Interface mutations in a nanobody designed against Pseudomonas RelE

The target is RelE from Pseudomonas, the toxin of an addiction module. The site examined is a mostly helical surface bordered by a strand, with a mixture of hydrophobic, polar and acidic side chains.

Target sequence: MSDIYIRYTDLAQSSLEDQVEHLSLYQDFTQAMLRVSNLIDTIQDKLLSAPLGYPISPQLSDLGVLHYRELNTDGYRVFYEIVEADNAIVVKLVLGSKQSVESALIRYCLLQPI

Starting binder, a nanobody (VHH) of 126 residues: QVQLVESGGGLVQPGGSLRLSCAASGFTFDDDAILGMGWFRQAPGQGLEAVAAISLLLRLAYYADSVKGRFTISRDNSKNTLYLQMNSLRAEDTAVYYCAANRYFDPGDPGVFDYWGQGTLVTVSS

Predicted complex (target, then binder):
Amino acid sequence: MSDIYIRYTDLAQSSLEDQVEHLSLYQDFTQAMLRVSNLIDTIQDKLLSAPLGYPISPQLSDLGVLHYRELNTDGYRVFYEIVEADNAIVVKLVLGSKQSVESALIRYCLLQPI
Amino acid sequence: QVQLVESGGGLVQPGGSLRLSCAASGFTFDDDAILGMGWFRQAPGQGLEAVAAISLLLRLAYYADSVKGRFTISRDNSKNTLYLQMNSLRAEDTAVYYCAANRYFDPGDPGVFDYWGQGTLVTVSS
Repeated sequence: MSDIYIRYTDLAQSSLEDQVEHLSLYQDFTQAMLRVSNLIDTIQDKLLSAPLGYPISPQLSDLGVLHYRELNTDGYRVFYEIVEADNAIVVKLVLGSKQSVESALIRYCLLQPI
Repeated sequence: QVQLVESGGGLVQPGGSLRLSCAASGFTFDDDAILGMGWFRQAPGQGLEAVAAISLLLRLAYYADSVKGRFTISRDNSKNTLYLQMNSLRAEDTAVYYCAANRYFDPGDPGVFDYWGQGTLVTVSS
């Protein structure tokens, strides 16, 4: 059939944009964009080479969310799932190492339609 | 197969406006296979200059200093088309404009872009 591919939810996209905005407070905007773009390249490489290679998220499991996996790379936490029906890896959220997962889920879930 | 086709070039007077279009095929802007697109230009006797670029995933844009405030890059995902709105055109904007795409986003280096259009000529002259 087709090769497995990665897609990003609107939440994941917004969280990546938030990382660029945060970094831009401390460095040139182009440099901030490039750093997050390098992170995205790393996410692509790691998840495509090993979609099941990362554990179910302990932090999300503690909040009752039991099916998302967590990739930790370059100081970021990448929450994703595999949707076998679509042959897709779906990136759900990207947080920095110091961000609270619980606060992020409350903030982003309250802004998402059901 | 990825293809990029530019249109919208032509002759315009200084201070005028043009909108360039780049119709993309072989990928869609929302399937995340191509993460960066942009516009480069080459004036006669000059090398390629980056004009504007967009990260398709981050929805953020880069502009060269020479065009900031005058040019706007945008996209229409339903038409799979990238645009460059060029306002307040000057004689030094005369060039062949190329659309380019890449699996990565690197707005300043034309050597990393994998896919290129044929180019469209913009002439700004009295």

Residues are numbered sequentially along each chain, not by an antibody scheme. All structures and effects described here are computed predictions that have not been verified by measurement. Each trial mutates the incumbent, the best design so far, and is compared with it.

Trial 1 makes L57F/L58I in CDR2. The starting binder cannot be placed reliably on the target, so neither leucine has assignable contacts. The variant's predicted affinity seems lower than the incumbent's. Its placement is also uncertain, which leaves the loss unexplained.

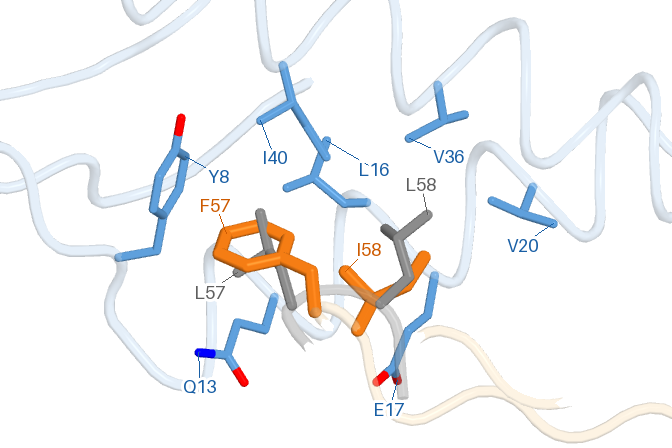
Binder mutations L57F/L58I, with old side chains in gray, new ones in orange, and target residues including Y8, L16 and I40 in blue. In every panel, a dashed line is a polar contact in that particular model; only those that persist from model to model count as bonds in the text.

Trial 2 changes only the second of these leucines, with L58N. If this mutation is applied, binding is expected to go down. The model again settles on no dependable binding geometry, and the starting design stays the incumbent.

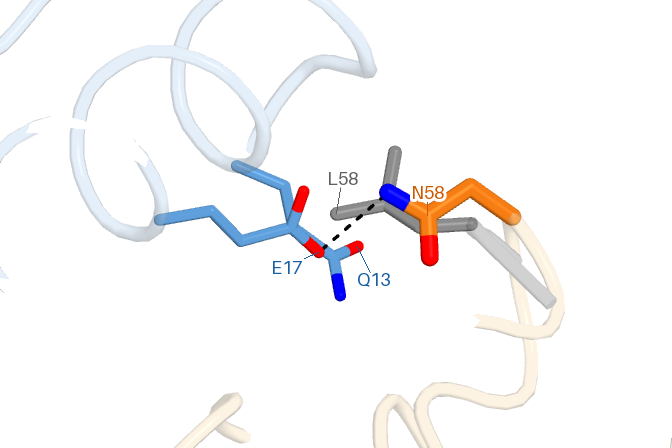
L58N near target Q13 and E17, with the old binder laid onto the new pose.

Trial 3 makes D32N in CDR1, replacing an aspartate whose contacts are likewise undefined. With this change, predicted affinity increases greatly, and the variant becomes the incumbent. The complex is now well defined: binder N32 hydrogen-bonds to the backbone of target I6, rests against target Y8 and forms a backbone hydrogen bond to target Q44. Asparagine is about the size of aspartate but is uncharged and can donate a hydrogen bond, which probably suits the target's strand.

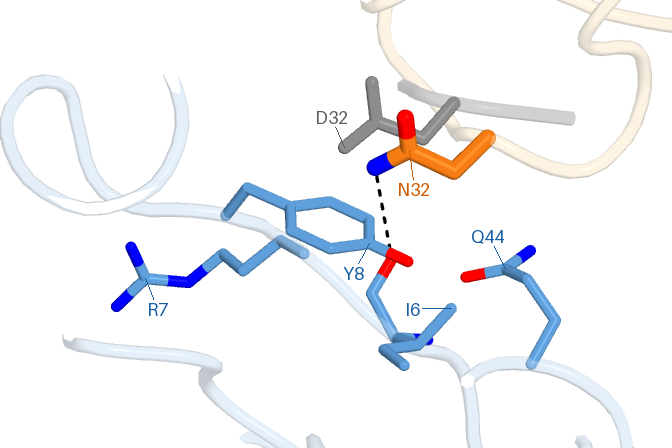
D32N with target I6, R7, Y8 and Q44.

Trial 4 makes L35E in CDR1, where the leucine lies against target Q44. Taken on its own, the mutation appears to disfavor modelled binding strongly. The glutamate finds no lasting partner, and the hydrogen bonds from binder N32 to target Q44 and from binder Y104 to target D45 disappear. A charge here may unsettle both loops.

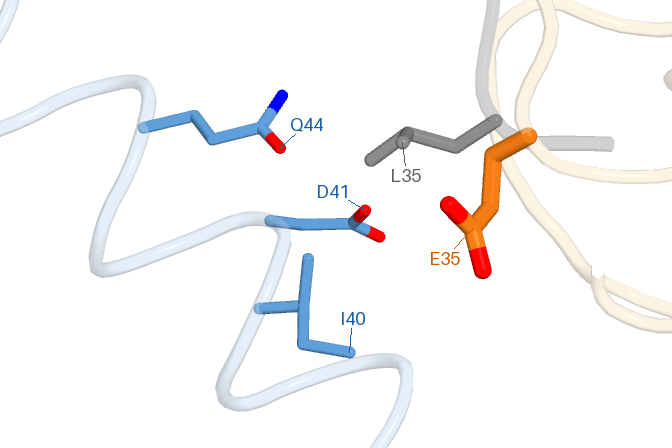
L35E with target I40, D41 and Q44.

Trial 5 makes Y104E in CDR3. The tyrosine contacts target D41 and D45 and hydrogen-bonds to the latter. Introducing glutamate leaves predicted affinity about unchanged, and the incumbent is kept. The new side chain still touches target D41, despite their like charges. The tyrosine ring and its hydrogen bond therefore seem to contribute little.

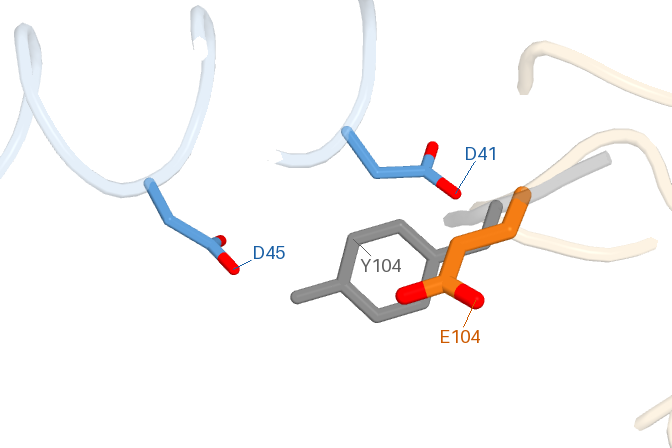
Y104E with target D41 and D45.

Trial 6 builds L58N/R59N from the incumbent. Binder L58 covers target L16, V20, V36 and I40, while binder R59 touches target Q13 and forms a salt bridge with target E17. The variant is predicted to be much the weaker binder, and it can no longer be placed with confidence. Taking leucine off a hydrophobic patch is a plausible cause, consistent with trial 2, although this pair does not separate the two mutations.

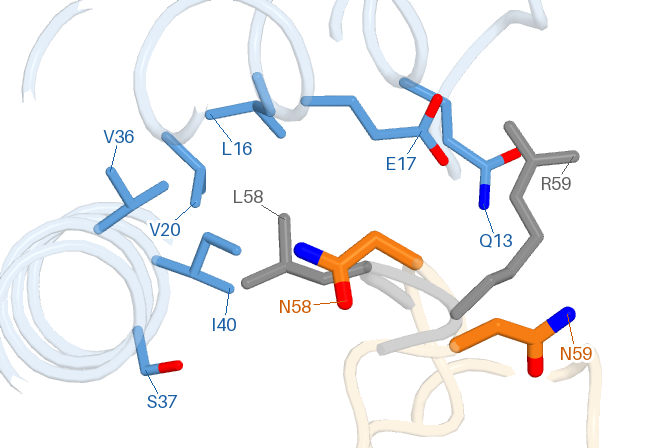
L58N/R59N laid onto the earlier design's pose, with target residues including L16, E17, V20 and I40.

Trial 7 makes L57G. The leucine sits against target Y8 and I40 and forms a backbone hydrogen bond to target Q13. The variant's computed affinity seems far lower than the incumbent's. No reliable complex remains, probably because glycine removes the hydrophobic contact and makes the loop more flexible.

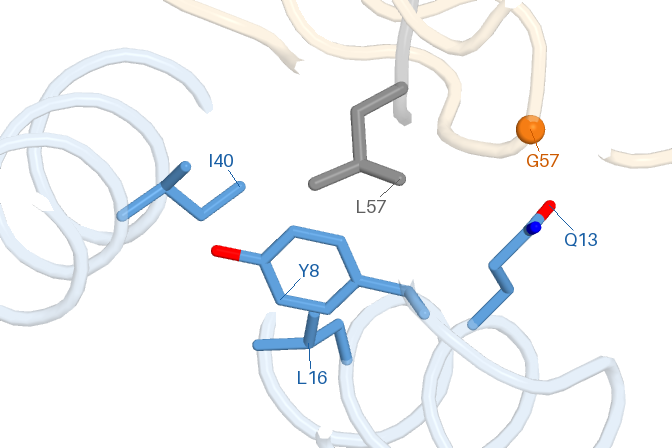
L57G with target Y8, Q13, L16 and I40.

Trial 8 makes D31K/R59H. Binder D31, in CDR1, only grazes target I6, whereas binder R59 engages target Q13 and E17. If both mutations are applied, binding is expected to go down sharply. The lysine brushes target Y5 and I6, and the histidine hydrogen-bonds to target Q13, with the salt bridge gone. Binder L58 also loses target V20 and V36. That loss of hydrophobic contact may be the main cost, but it cannot be assigned to either mutation alone.

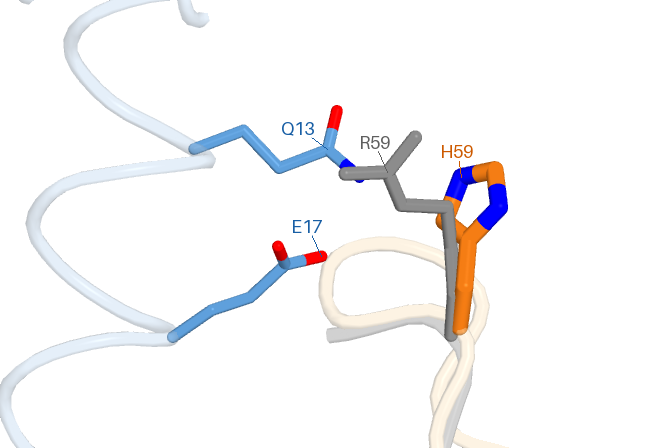
R59H with target Q13 and E17.

Trial 9 makes F105P in CDR3, where the phenylalanine rests on target M33 and S37. With this substitution, predicted affinity decreases greatly. The binder's position becomes uncertain. Proline removes the aromatic ring and constrains the backbone, and either change could be responsible.

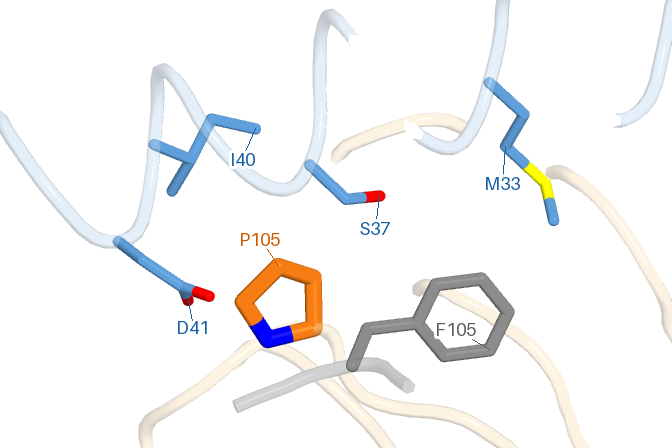
F105P with target M33, S37, I40 and D41.

Trial 10 makes L57I at the leucine that contacts target Y8, Q13 and I40. Taken on its own, the mutation appears neutral for predicted binding, and it is not carried forward. Isoleucine keeps the same packing and backbone hydrogen bond, suggesting that either branching pattern serves at this size.

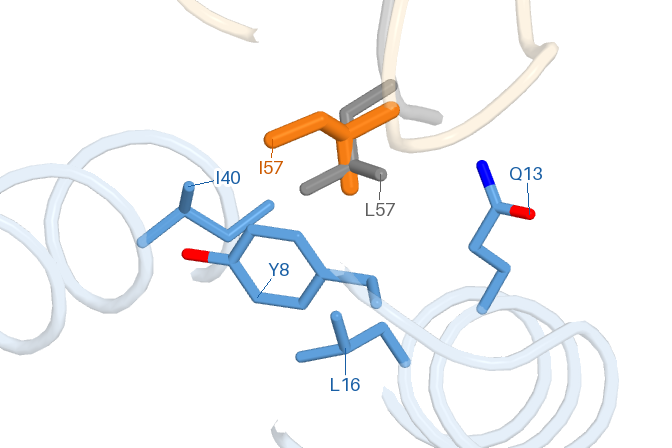
L57I with target Y8, Q13, L16 and I40.

Trial 11 makes L57W, enlarging the same side chain beside target Y8 and I40. Introducing tryptophan greatly decreases modelled affinity. The variant has no trustworthy placement, so the cause is uncertain, but the indole may be too large for the space.

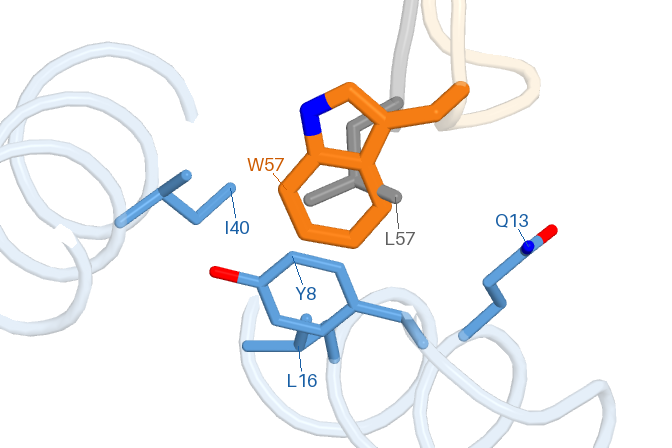
L57W with target Y8, Q13, L16 and I40.

Trial 12 builds R59Y from the incumbent, replacing the arginine that touches target Q13 and pairs with target E17. The variant is predicted to be the weaker binder. The tyrosine makes no persistent contact, and binder L58 loses target V20. As in the histidine variant, a ring at position 59 may disturb the neighboring leucine, so the result need not reflect the missing salt bridge.

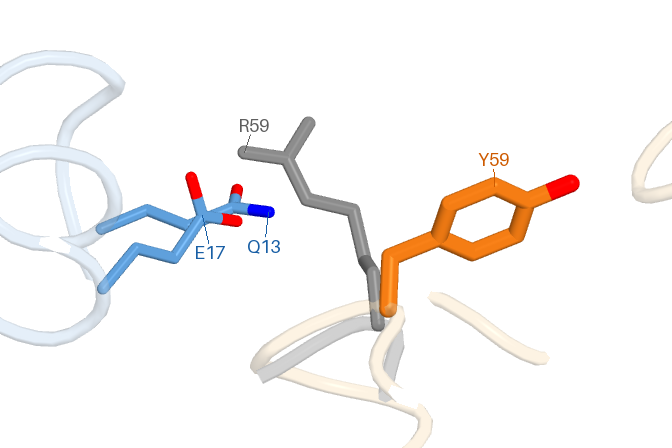
R59Y with target Q13 and E17.

Trial 13 makes L57Y, placing a phenol where leucine meets target Y8 and I40. Compared with the incumbent, the variant seems to have far lower predicted affinity. The complex is again poorly defined. Together with the glycine and tryptophan variants, this suggests that position 57 needs a medium-sized aliphatic side chain.

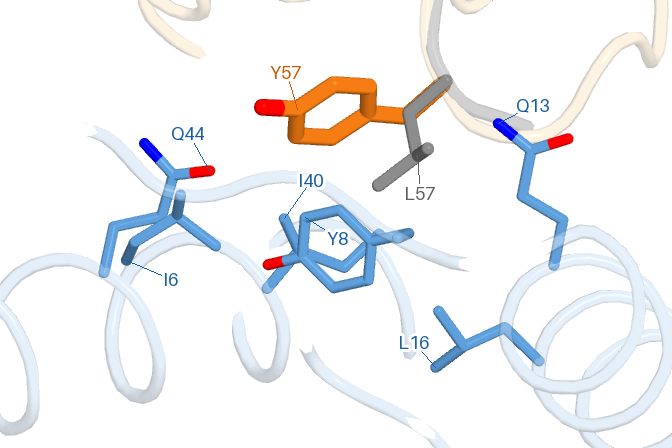
L57Y with target residues including Y8, Q13, L16 and I40.

Trial 14 makes L35H at the leucine next to target Q44. If it is applied, binding is expected to go down. The histidine contacts target S37 and I40 instead, and binder N32 loses its backbone hydrogen bond to target Q44. The new contacts apparently do not make up for the disturbance to CDR1.

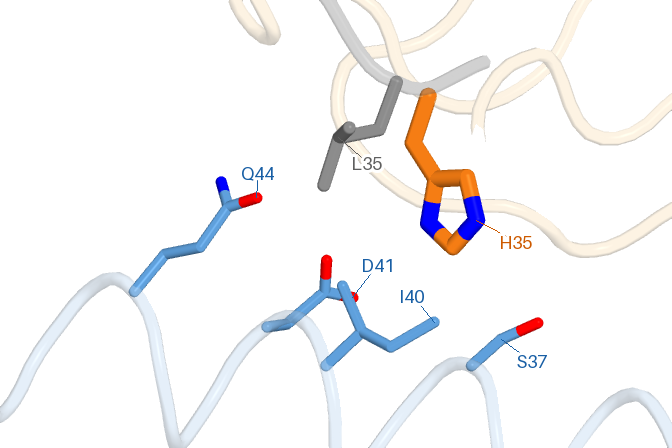
L35H with target S37, I40, D41 and Q44.

Trial 15 makes L35K, putting a positive charge where leucine touches target Q44. In this event, predicted affinity decreases greatly. The lysine does form a salt bridge with target D41, and packing is gained by binder R59 and L60 on target E17 and by binder P107 on target T30. However, the same two hydrogen bonds are lost as with L35E. Charge of either sign at this position seems to disrupt the surrounding interface.

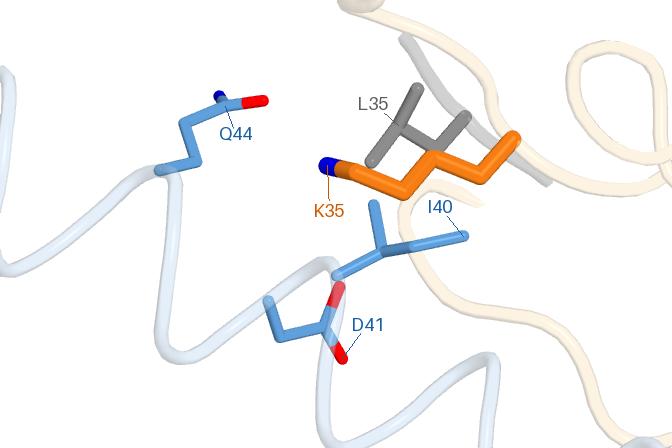
L35K with target I40, D41 and Q44.

Trial 16 makes D31I/Y104K. The aspartate has marginal contact with target I6, and the tyrosine lies against target D41 and D45. Taken as a pair, the mutations appear to disfavor modelled binding. The isoleucine meets target Y5 and the lysine target D41, while binder N32 loses its bond to target Q44 and binder P107 leaves target L34. Either substitution could account for these losses.

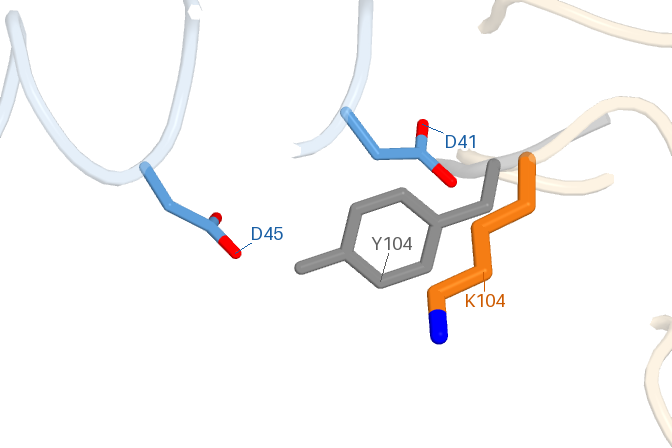
Y104K with target D41 and D45.

Trial 17 makes A61K/Y104K, changing the same tyrosine together with a CDR2 alanine that just reaches target M33. Introducing the pair increases predicted affinity, and both mutations pass into the new incumbent. Binder K61 only skims target F29, while binder K104 lies along target S37, N38 and D41 and hydrogen-bonds to N38. Binder F105 gains a backbone hydrogen bond to target S37, and binder L58 trades target V20 for E17. Binder L35 and P107 lose target Q44 and L34, respectively. The new CDR3 hydrogen bonds may explain the gain, but Y104K is also present in trial 16 and cannot be credited alone.

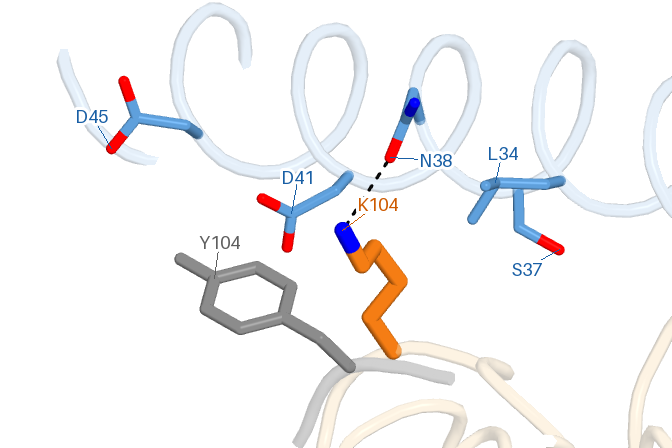
Y104K with target L34, S37, N38, D41 and D45.

Trial 18 builds N32Y from this incumbent, replacing the asparagine that links target I6, Y8 and Q44. The variant is predicted to be the weaker binder. The tyrosine keeps target Y8 and hydrogen-bonds to target Q13, but lacks both of the asparagine's bonds. The two new CDR3 hydrogen bonds also vanish, as does the contact of binder K104 with target S37. A small amide probably fits against the strand better than a large ring.

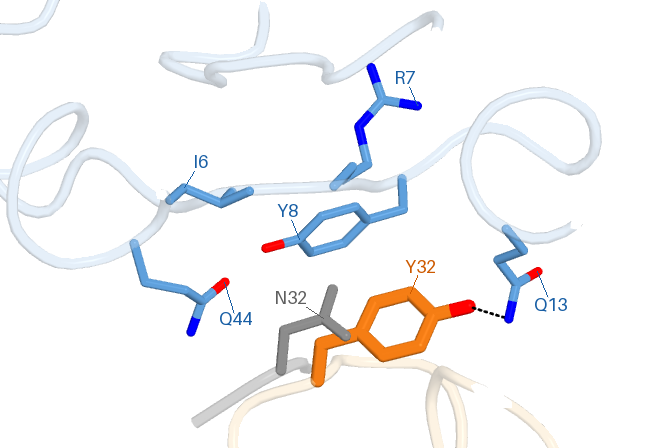
N32Y with target I6, R7, Y8, Q13 and Q44.

Trial 19 makes R59N. In the incumbent, the arginine lies against target E17 and forms a salt bridge with it. The variant's predicted affinity seems higher, and it becomes the incumbent. Binder N59 forms a backbone hydrogen bond to target E17. Binder L58 gains contact with target Q13 and binder P107 with target T30, although binder L57 loses its backbone bond to target Q13. The salt bridge thus appears dispensable, and a compact polar residue may let CDR2 settle more favorably.

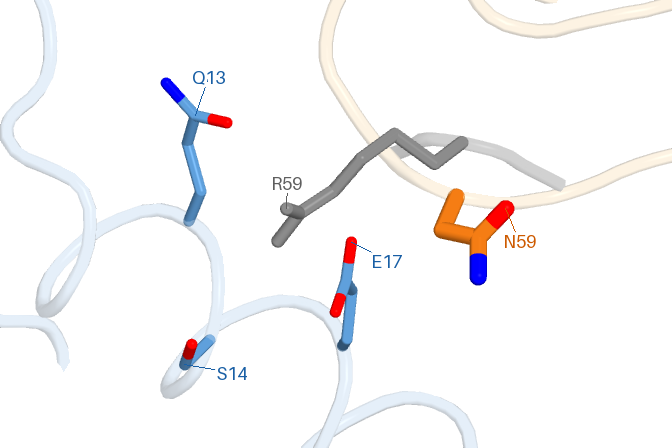
R59N with target Q13, S14 and E17.

The best design of the series carries D32N/R59N/A61K/Y104K. It is predicted to bind far better than the start, and its interface is modelled with confidence.

Final sequence: QVQLVESGGGLVQPGGSLRLSCAASGFTFDDNAILGMGWFRQAPGQGLEAVAAISLLLNLKYYADSVKGRFTISRDNSKNTLYLQMNSLRAEDTAVYYCAANRKFDPGDPGVFDYWGQGTLVTVSS

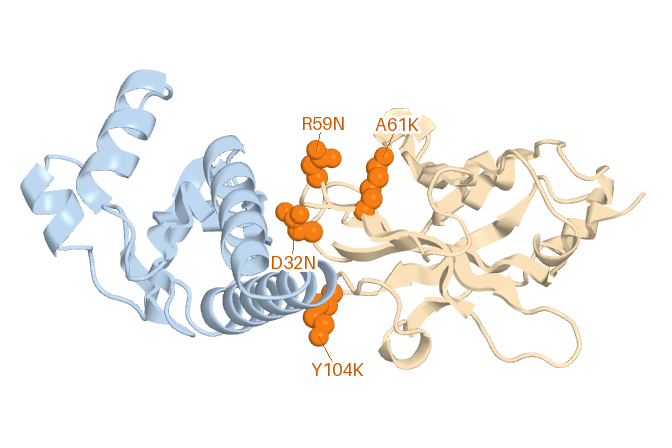
The whole final complex, with the target in pale blue, the binder in pale orange and side chains that differ from the start as orange spheres.

The predictions favor a binder that engages this target with all three loops. In CDR1 they favor asparagine at position 32, bonded to the target's strand, over aspartate or tyrosine. Leucine is preferred at binder position 35, even though its contact with target Q44 does not persist. Histidine and especially charged residues are best avoided there, even when they offer a salt bridge.

In CDR2, the predictions favor leucine or isoleucine at position 57, against target Y8 and I40, and disfavor glycine and aromatic rings. Leucine suits binder position 58, against target L16 and I40, and binder L60, which is not varied, extends the hydrophobic contact to target V20 and M33. At binder position 59, a small polar residue facing target E17 is favored, while variants with rings fare poorly.

In CDR3, the predictions favor keeping phenylalanine at position 105, against target M33 and S37, and avoiding proline there. Binder R103, also not varied, forms salt bridges with target D41 and D45. Binder position 104 accepts several polar side chains, and lysine, hydrogen-bonded to target N38, is favored there in combination with lysine at binder position 61.